# Varying a minibinder against the ZBTB24 BTB domain

A methionine sits on an exposed strand of the target, the BTB domain of human zinc finger and BTB domain-containing protein 24 (ZBTB24). A 67-residue minibinder lays a strand of its own alongside it. All structures and effects on binding here are a prediction model's plausible guesses, not measurements.

Target sequence: GQLVVHSDAHSDTVLASFEDQRKKGFLCDITLIVENVHFRAHKALLAASSEYFSMMFAEEGEIGQSIYMLEGMVADTFGILLEFIYTGYLHASEKSTEQILATAQFLKVYDLVKAYTDFQNNHS

Starting binder: GGPMKIVAFSRESLKGVLEALEEEKPKTEEEFRKYFSKFLNEEQVEALAKGGSNRDEHVKLIKEQLQ

Computed backbone of the complex, before any changes:
Amino acid sequence: GQLVVHSDAHSDTVLASFEDQRKKGFLCDITLIVENVHFRAHKALLAASSEYFSMMFAEEGEIGQSIYMLEGMVADTFGILLEFIYTGYLHASEKSTEQILATAQFLKVYDLVKAYTDFQNNHS
Amino acid sequence: GGPMKIVAFSRESLKGVLEALEEEKPKTEEEFRKYFSKFLNEEQVEALAKGGSNRDEHVKLIKEQLQ
């Protein structure tokens, strides 16, 4: 016979490991520049979370060793968005949420857009 | 501010720009654009030129990526 075994914690454990890697710069294969601030990250995780990055990396083919300049964005805003990608948590002030949402919509980080929309609908 | 976009650069094109910056030592935006356009398309040239950075900042940025 066959067995199916599941771990509820596995995805969170793996994501936490990726966040630890990002903090250390370990195995990061992309540099993103926003307002002269450098962010190191993992292309695979960006592509998994953002349809924009997924499509952009797919068009590049097998090699994407490059600097990626993100114009029209704010460094603090991108940092908050990147933290969400790696943790699922959005730690932002009310003043910055509009800008964060605009950035997430541009990058097609649908999970962030949905999470924030759900948050707004549940607070009356 | 301004419209959002992402501009990517290959290692080979960045090496070309770095060599031009170190050899020719451009000092004005017009000079940067002239040397950048030898290796980069219009969108890439605009992205680097808009950086508003001086030569030393461009050199540091490019060297970091190439490491």

Binder residues K5, V7 and F9 form backbone hydrogen bonds with target E71, M69 and I67, respectively. Binder M4 and I6 rest on largely hydrophobic patches, while the binder's fourth helix meets target T31, I33 and H38. Each round alters the running best, initially this starting binder.

## F9Y and E64Q

What happens to binding in the F9Y, E64Q variant? It likely stays put, so neither replacement is kept.

In the loop after the binder's strand, tyrosine adds a backbone hydrogen bond with target S66 but stops packing against I67. On helix 4, glutamine loses glutamate's hydrogen bond to target H38. The gains and losses may cancel.

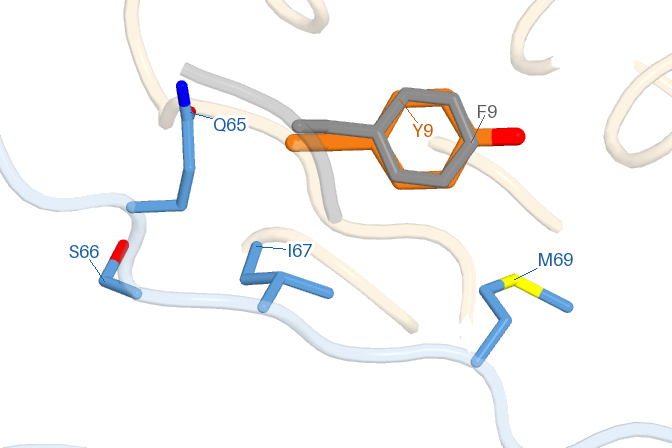
F9Y beside target S66, I67 and M69, with the old side chain gray, the new one orange and target residues blue. In every panel, a dashed line is a polar contact in that particular model; only those that persist from model to model count as bonds in the text.

## V7A and L48D

What happens if we go with V7A and L48D? Predicted binding gets much weaker, and the running best stands.

Binder V7 pairs with target M69, which L48 grazes from helix 3. The variant cannot be placed reliably, so its contacts are unknown. Shrinking one hydrophobic side chain and charging another may undermine the binder's fold.

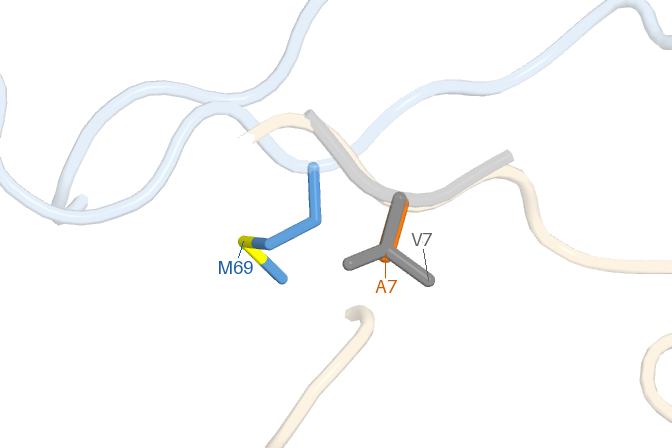
V7A beside target M69.

## K5R and F9H

Do K5R and F9H raise binding? They don't; they are predicted to lower it sharply, and both are dropped.

Binder K5 forms a salt bridge with target E71, and F9 lies against target I67 and M69. No dependable arrangement emerges for the variant. Arginine preserves the charge, making the polar histidine on a hydrophobic surface the likelier cause, though neither is tested alone.

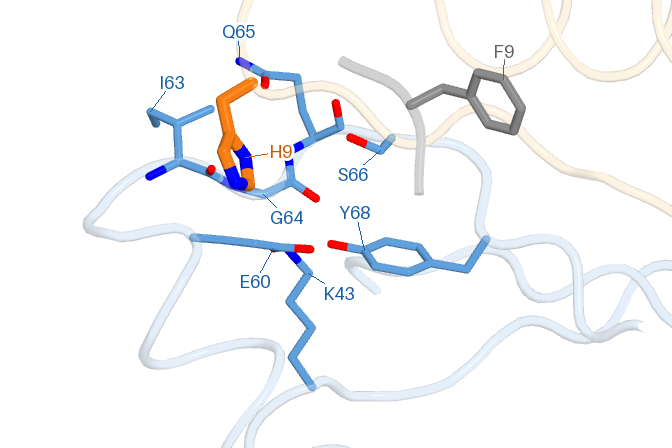
F9H, with the variant laid onto the earlier design's pose, near target Q65, S66 and Y68.

## S10D and A47R

What is the predicted effect of S10D and A47R on binding? Neutral, so neither carries forward.

Both positions start with only glancing contact. Binder loop residue D10 gains a backbone hydrogen bond to target Q65, while R47 on helix 3 meets target M69 and forms a salt bridge with E71. Binder K5 loses its own bridge to E71, suggesting that one charge pair simply displaces another.

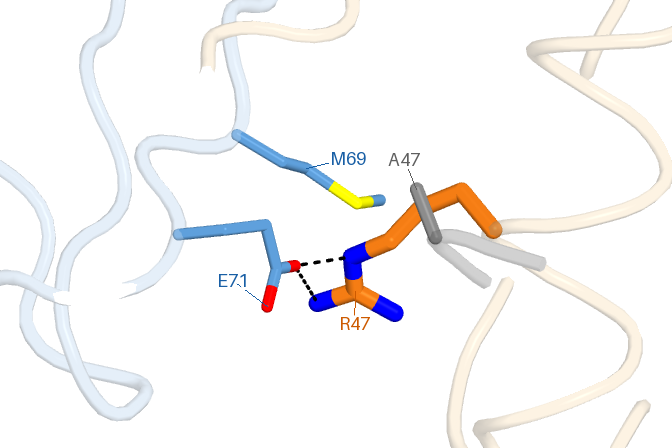
A47R beside target M69 and E71.

## A8S and S10R

How does binding change in the A8S, S10R variant? It likely holds level, leaving the running best in place.

On the binder's strand, serine rests against target Y68 as alanine does. Arginine makes fuller contact with target Q65, but the binder's own Q65 loses its hydrogen bond to target T31. These surface changes appear to add up to little.

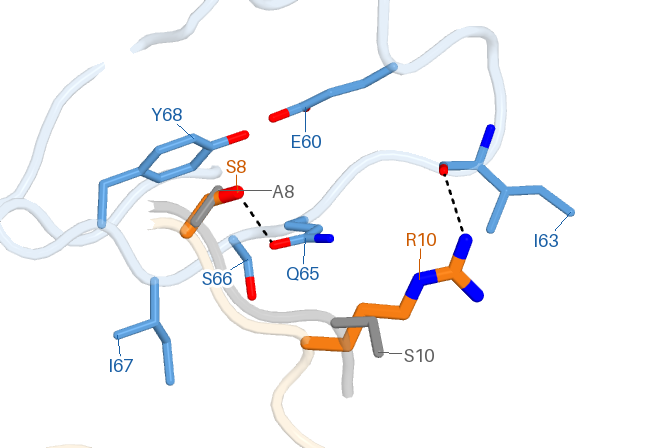
A8S and S10R near target Q65, S66, I67 and Y68.

## F9Y and Q65V

What if we go with F9Y and Q65V? Modelled binding is roughly unchanged, and the pair is set aside.

Tyrosine again trades packing on target I67 for a backbone bond with S66. On helix 4, valine gives up glutamine's hydrogen bonds to target T31 and S66 and settles against I33 and I67. Hydrophobic contact may offset the lost bonds.

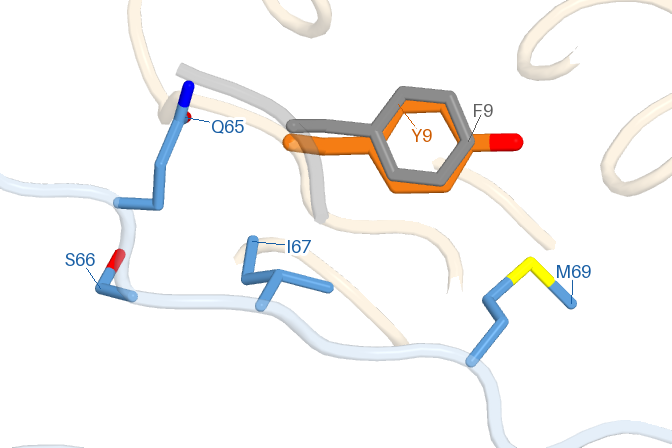
F9Y near target Q65, S66, I67 and M69.

## A8P and G51T

Do A8P and G51T raise binding? They do in the prediction, and this variant becomes the running best.

Proline keeps alanine's contact with target Y68 and adds target Q65. On helix 3, where glycine only skims target N36, threonine makes a backbone hydrogen bond to it and leans on M69. Both add contact and restrict backbone motion, so either or both could be responsible.

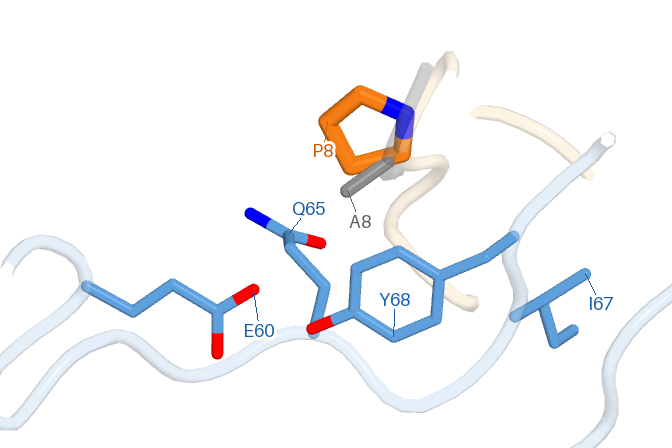
A8P near target E60, Q65, I67 and Y68.

## M4N and R11Y

What is the expected effect of M4N and R11Y on binding? Strongly negative, so neither is kept.

From the loop before the strand, binder M4 reaches target G72, M73, A102, T103 and F106. The shorter, polar asparagine retains only F106. On helix 1, tyrosine loses arginine's faint contact with target S66 and I67. Vacating the methionine's pocket is probably the greater cost.

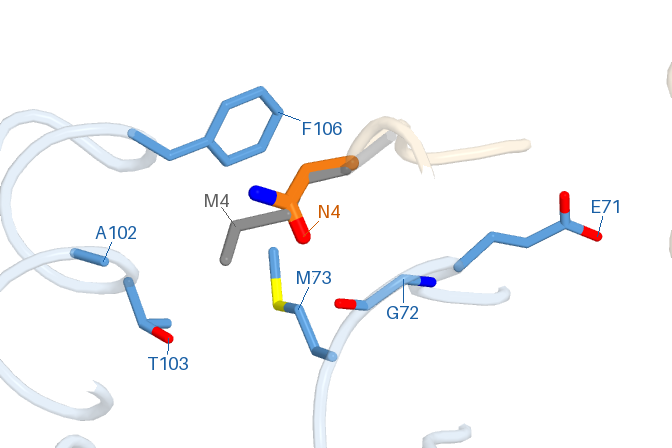
M4N among target G72, M73, A102, T103 and F106.

## M4S and K5V

What happens to binding in the M4S, K5V variant? It likely falls a long way, and the running best stays.

Serine hydrogen-bonds to the backbone of target G72 and touches M73 and F106, but misses A102 and T103. Valine keeps lysine's backbone pairing with target E71 without its packing. As in the previous round, a small polar residue seems a poor substitute for methionine, although K5V may contribute.

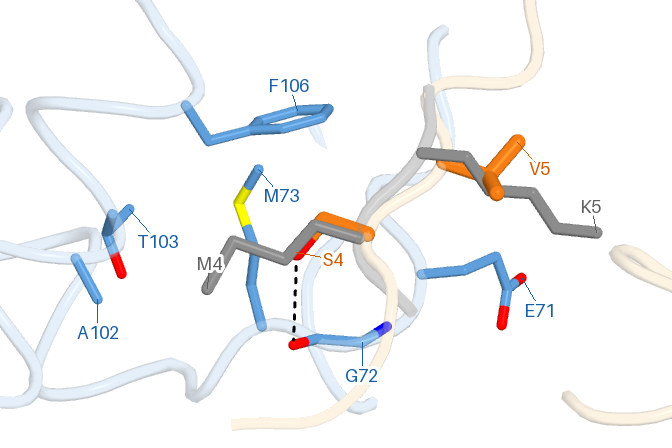
M4S and K5V near target E71, G72, M73 and F106.

## I62L and Q65V

What happens if we choose I62L and Q65V? Predicted binding improves, and both join P8 and T51 in the running best.

Going into this round, binder Q65 lies against target I33 and H38. Valine keeps both and adds T31 and I67, plausibly suiting this partly hydrophobic patch. Binder A47 also gains contact with target M69 and E71, including a backbone hydrogen bond to E71. Position 62 has no lasting target contact either way, but leucine could adjust helix packing. Since Q65V is neutral alongside F9Y, its setting appears to matter.

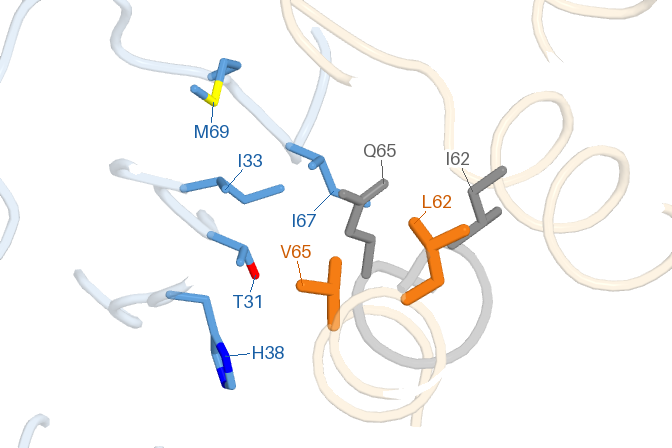
Q65V and I62L with target T31, I33, H38 and I67.

## E64H and V65F

Do E64H and V65F raise binding? They don't; computed binding declines, and both are discarded.

Histidine adds a hydrogen bond to target H38. Phenylalanine reaches target M69 but loses valine's contacts with T31 and I67, while binder A47 loses its hold on M69 and E71. The bulky ring may shift how the helices sit.

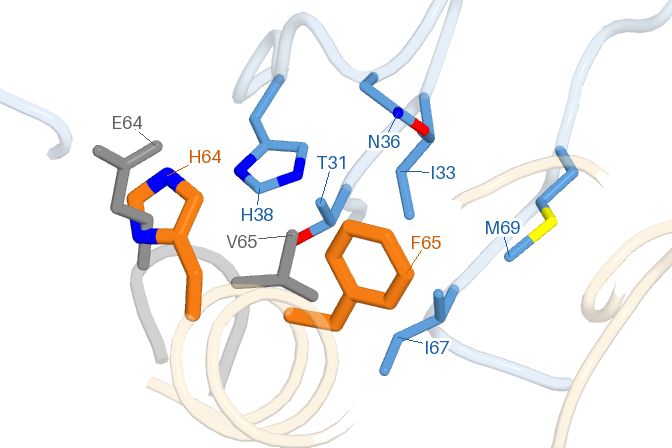
V65F and E64H near target T31, I33, H38, I67 and M69.

## F9Q and R11E

What is the modelled effect of F9Q and R11E on binding? Strongly negative, so the running best is unchanged.

Glutamine retains phenylalanine's contacts with target I67 and M69, and position 11 stays peripheral. Binder A47 loses its bond to target E71 and T51 its contact with target E35, but the contacts hardly explain so large a drop. As with histidine, a polar side chain may cover this hydrophobic spot poorly.

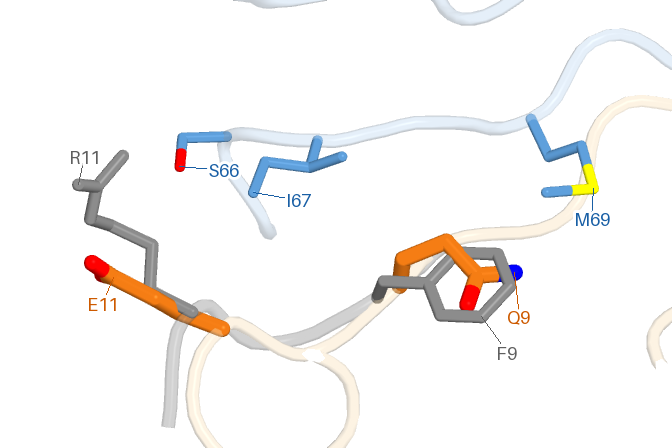
F9Q and R11E near target S66, I67 and M69.

## V7H and E64Y

Where does binding go in the V7H, E64Y variant? It likely goes down, and neither replacement stays.

Histidine preserves the backbone pairing with target M69 and hydrogen-bonds to E71, while binder K5 loses its packing and salt bridge there. Tyrosine rests on target H38 as glutamate does. The new hydrogen bond may not repay the lost lysine contacts.

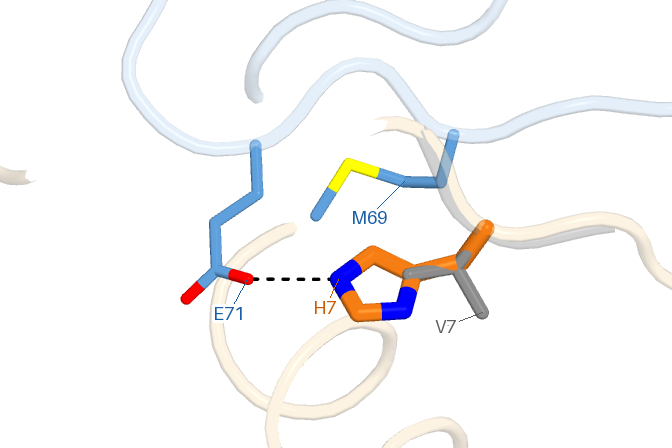
V7H beside target M69 and E71.

## V7L and A47R

What happens if we go with V7L and A47R? Binding is predicted to get far weaker, so the pair is dropped.

Leucine maintains the backbone pairing. Arginine again takes over binder K5's salt bridge with target E71, and now forfeits alanine's backbone bond to E71 and packing on M69. A47R is tolerated alongside S10D, so the fall may reflect crowding by leucine, alanine having more to lose here, or both.

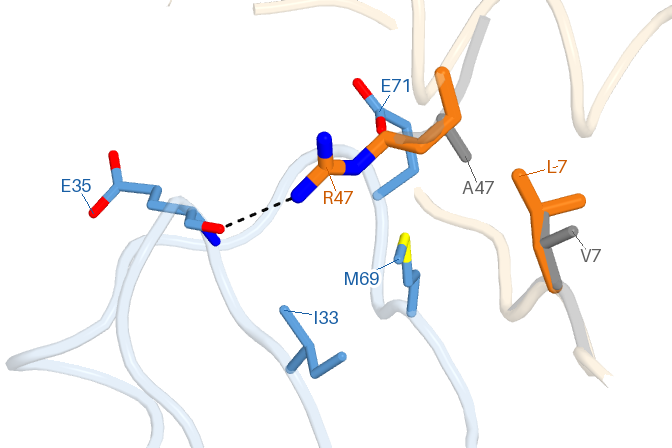
A47R and V7L near target I33, E35, M69 and E71.

## E46K and L61F

Do E46K and L61F raise binding? No, they are expected to lower it, and the running best holds.

On helix 3, lysine loses glutamate's slight contact with target E71. On helix 4, phenylalanine presses on target I33, which leucine only brushes. Meanwhile, target E71 loses its salt bridge with binder K5 and its hydrogen bond with A47, which may outweigh the added packing.

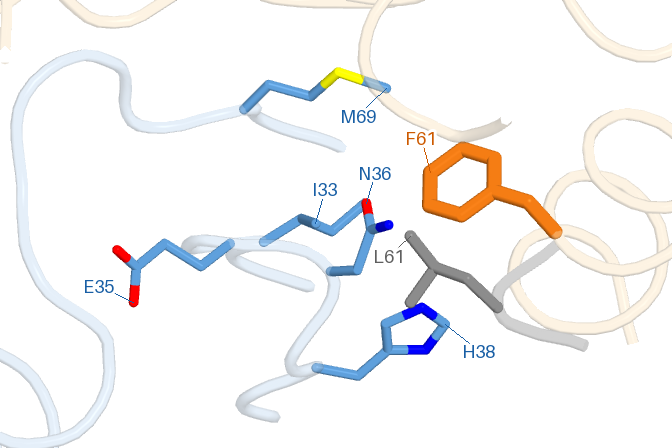
L61F near target I33, N36 and H38.

## I6W and K50R

What is the predicted effect of I6W and K50R on binding? Negative, so neither is adopted.

Binder I6 nestles among target Y52, F53, M56, Y68 and L70. Tryptophan reaches target E59 but loses F53 and L70, suggesting that it is too large to sit as deeply. On helix 3, arginine preserves lysine's salt bridge with target E71, leaving tryptophan the likelier cause.

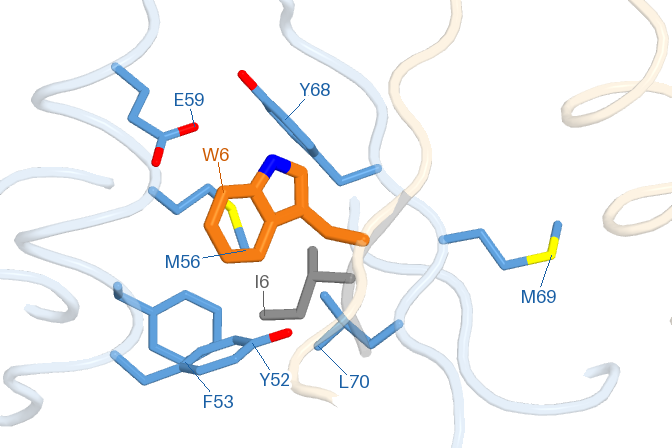
I6W among target Y52, F53, M56, E59, Y68 and L70.

## What this target wants from a binder

The best design overall carries A8P, G51T, I62L and Q65V, and its predicted binding is far better than the starting binder's.

Final binder: GGPMKIVPFSRESLKGVLEALEEEKPKTEEEFRKYFSKFLNEEQVEALAKTGSNRDEHVKLLKEVLQ

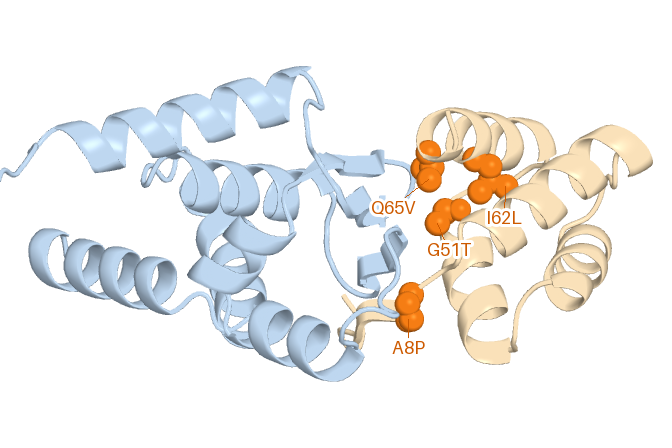
The final complex, with the target pale blue, the binder pale orange and side chains that differ from the start as orange spheres.

The predictions favor a binder strand paired with target I67, M69 and E71 and anchored by well-fitting hydrophobic side chains. That means methionine at binder position 4, isoleucine at 6, valine at 7 and phenylalanine at 9, where tyrosine also seems tolerated.

Around those anchors, they favor binder P8 against target Y68, lysines at 5 and 50 facing target E71, and compact helix residues: A47 and T51 over target M69, and V65 against target I33 and I67.

They disfavor short polar residues at binder position 4, histidine or glutamine at 9, shrinking V7 while charging L48, and extra bulk at 6, 7, 61 or 65. Because every replacement comes with a partner, these preferences for single positions remain inferences.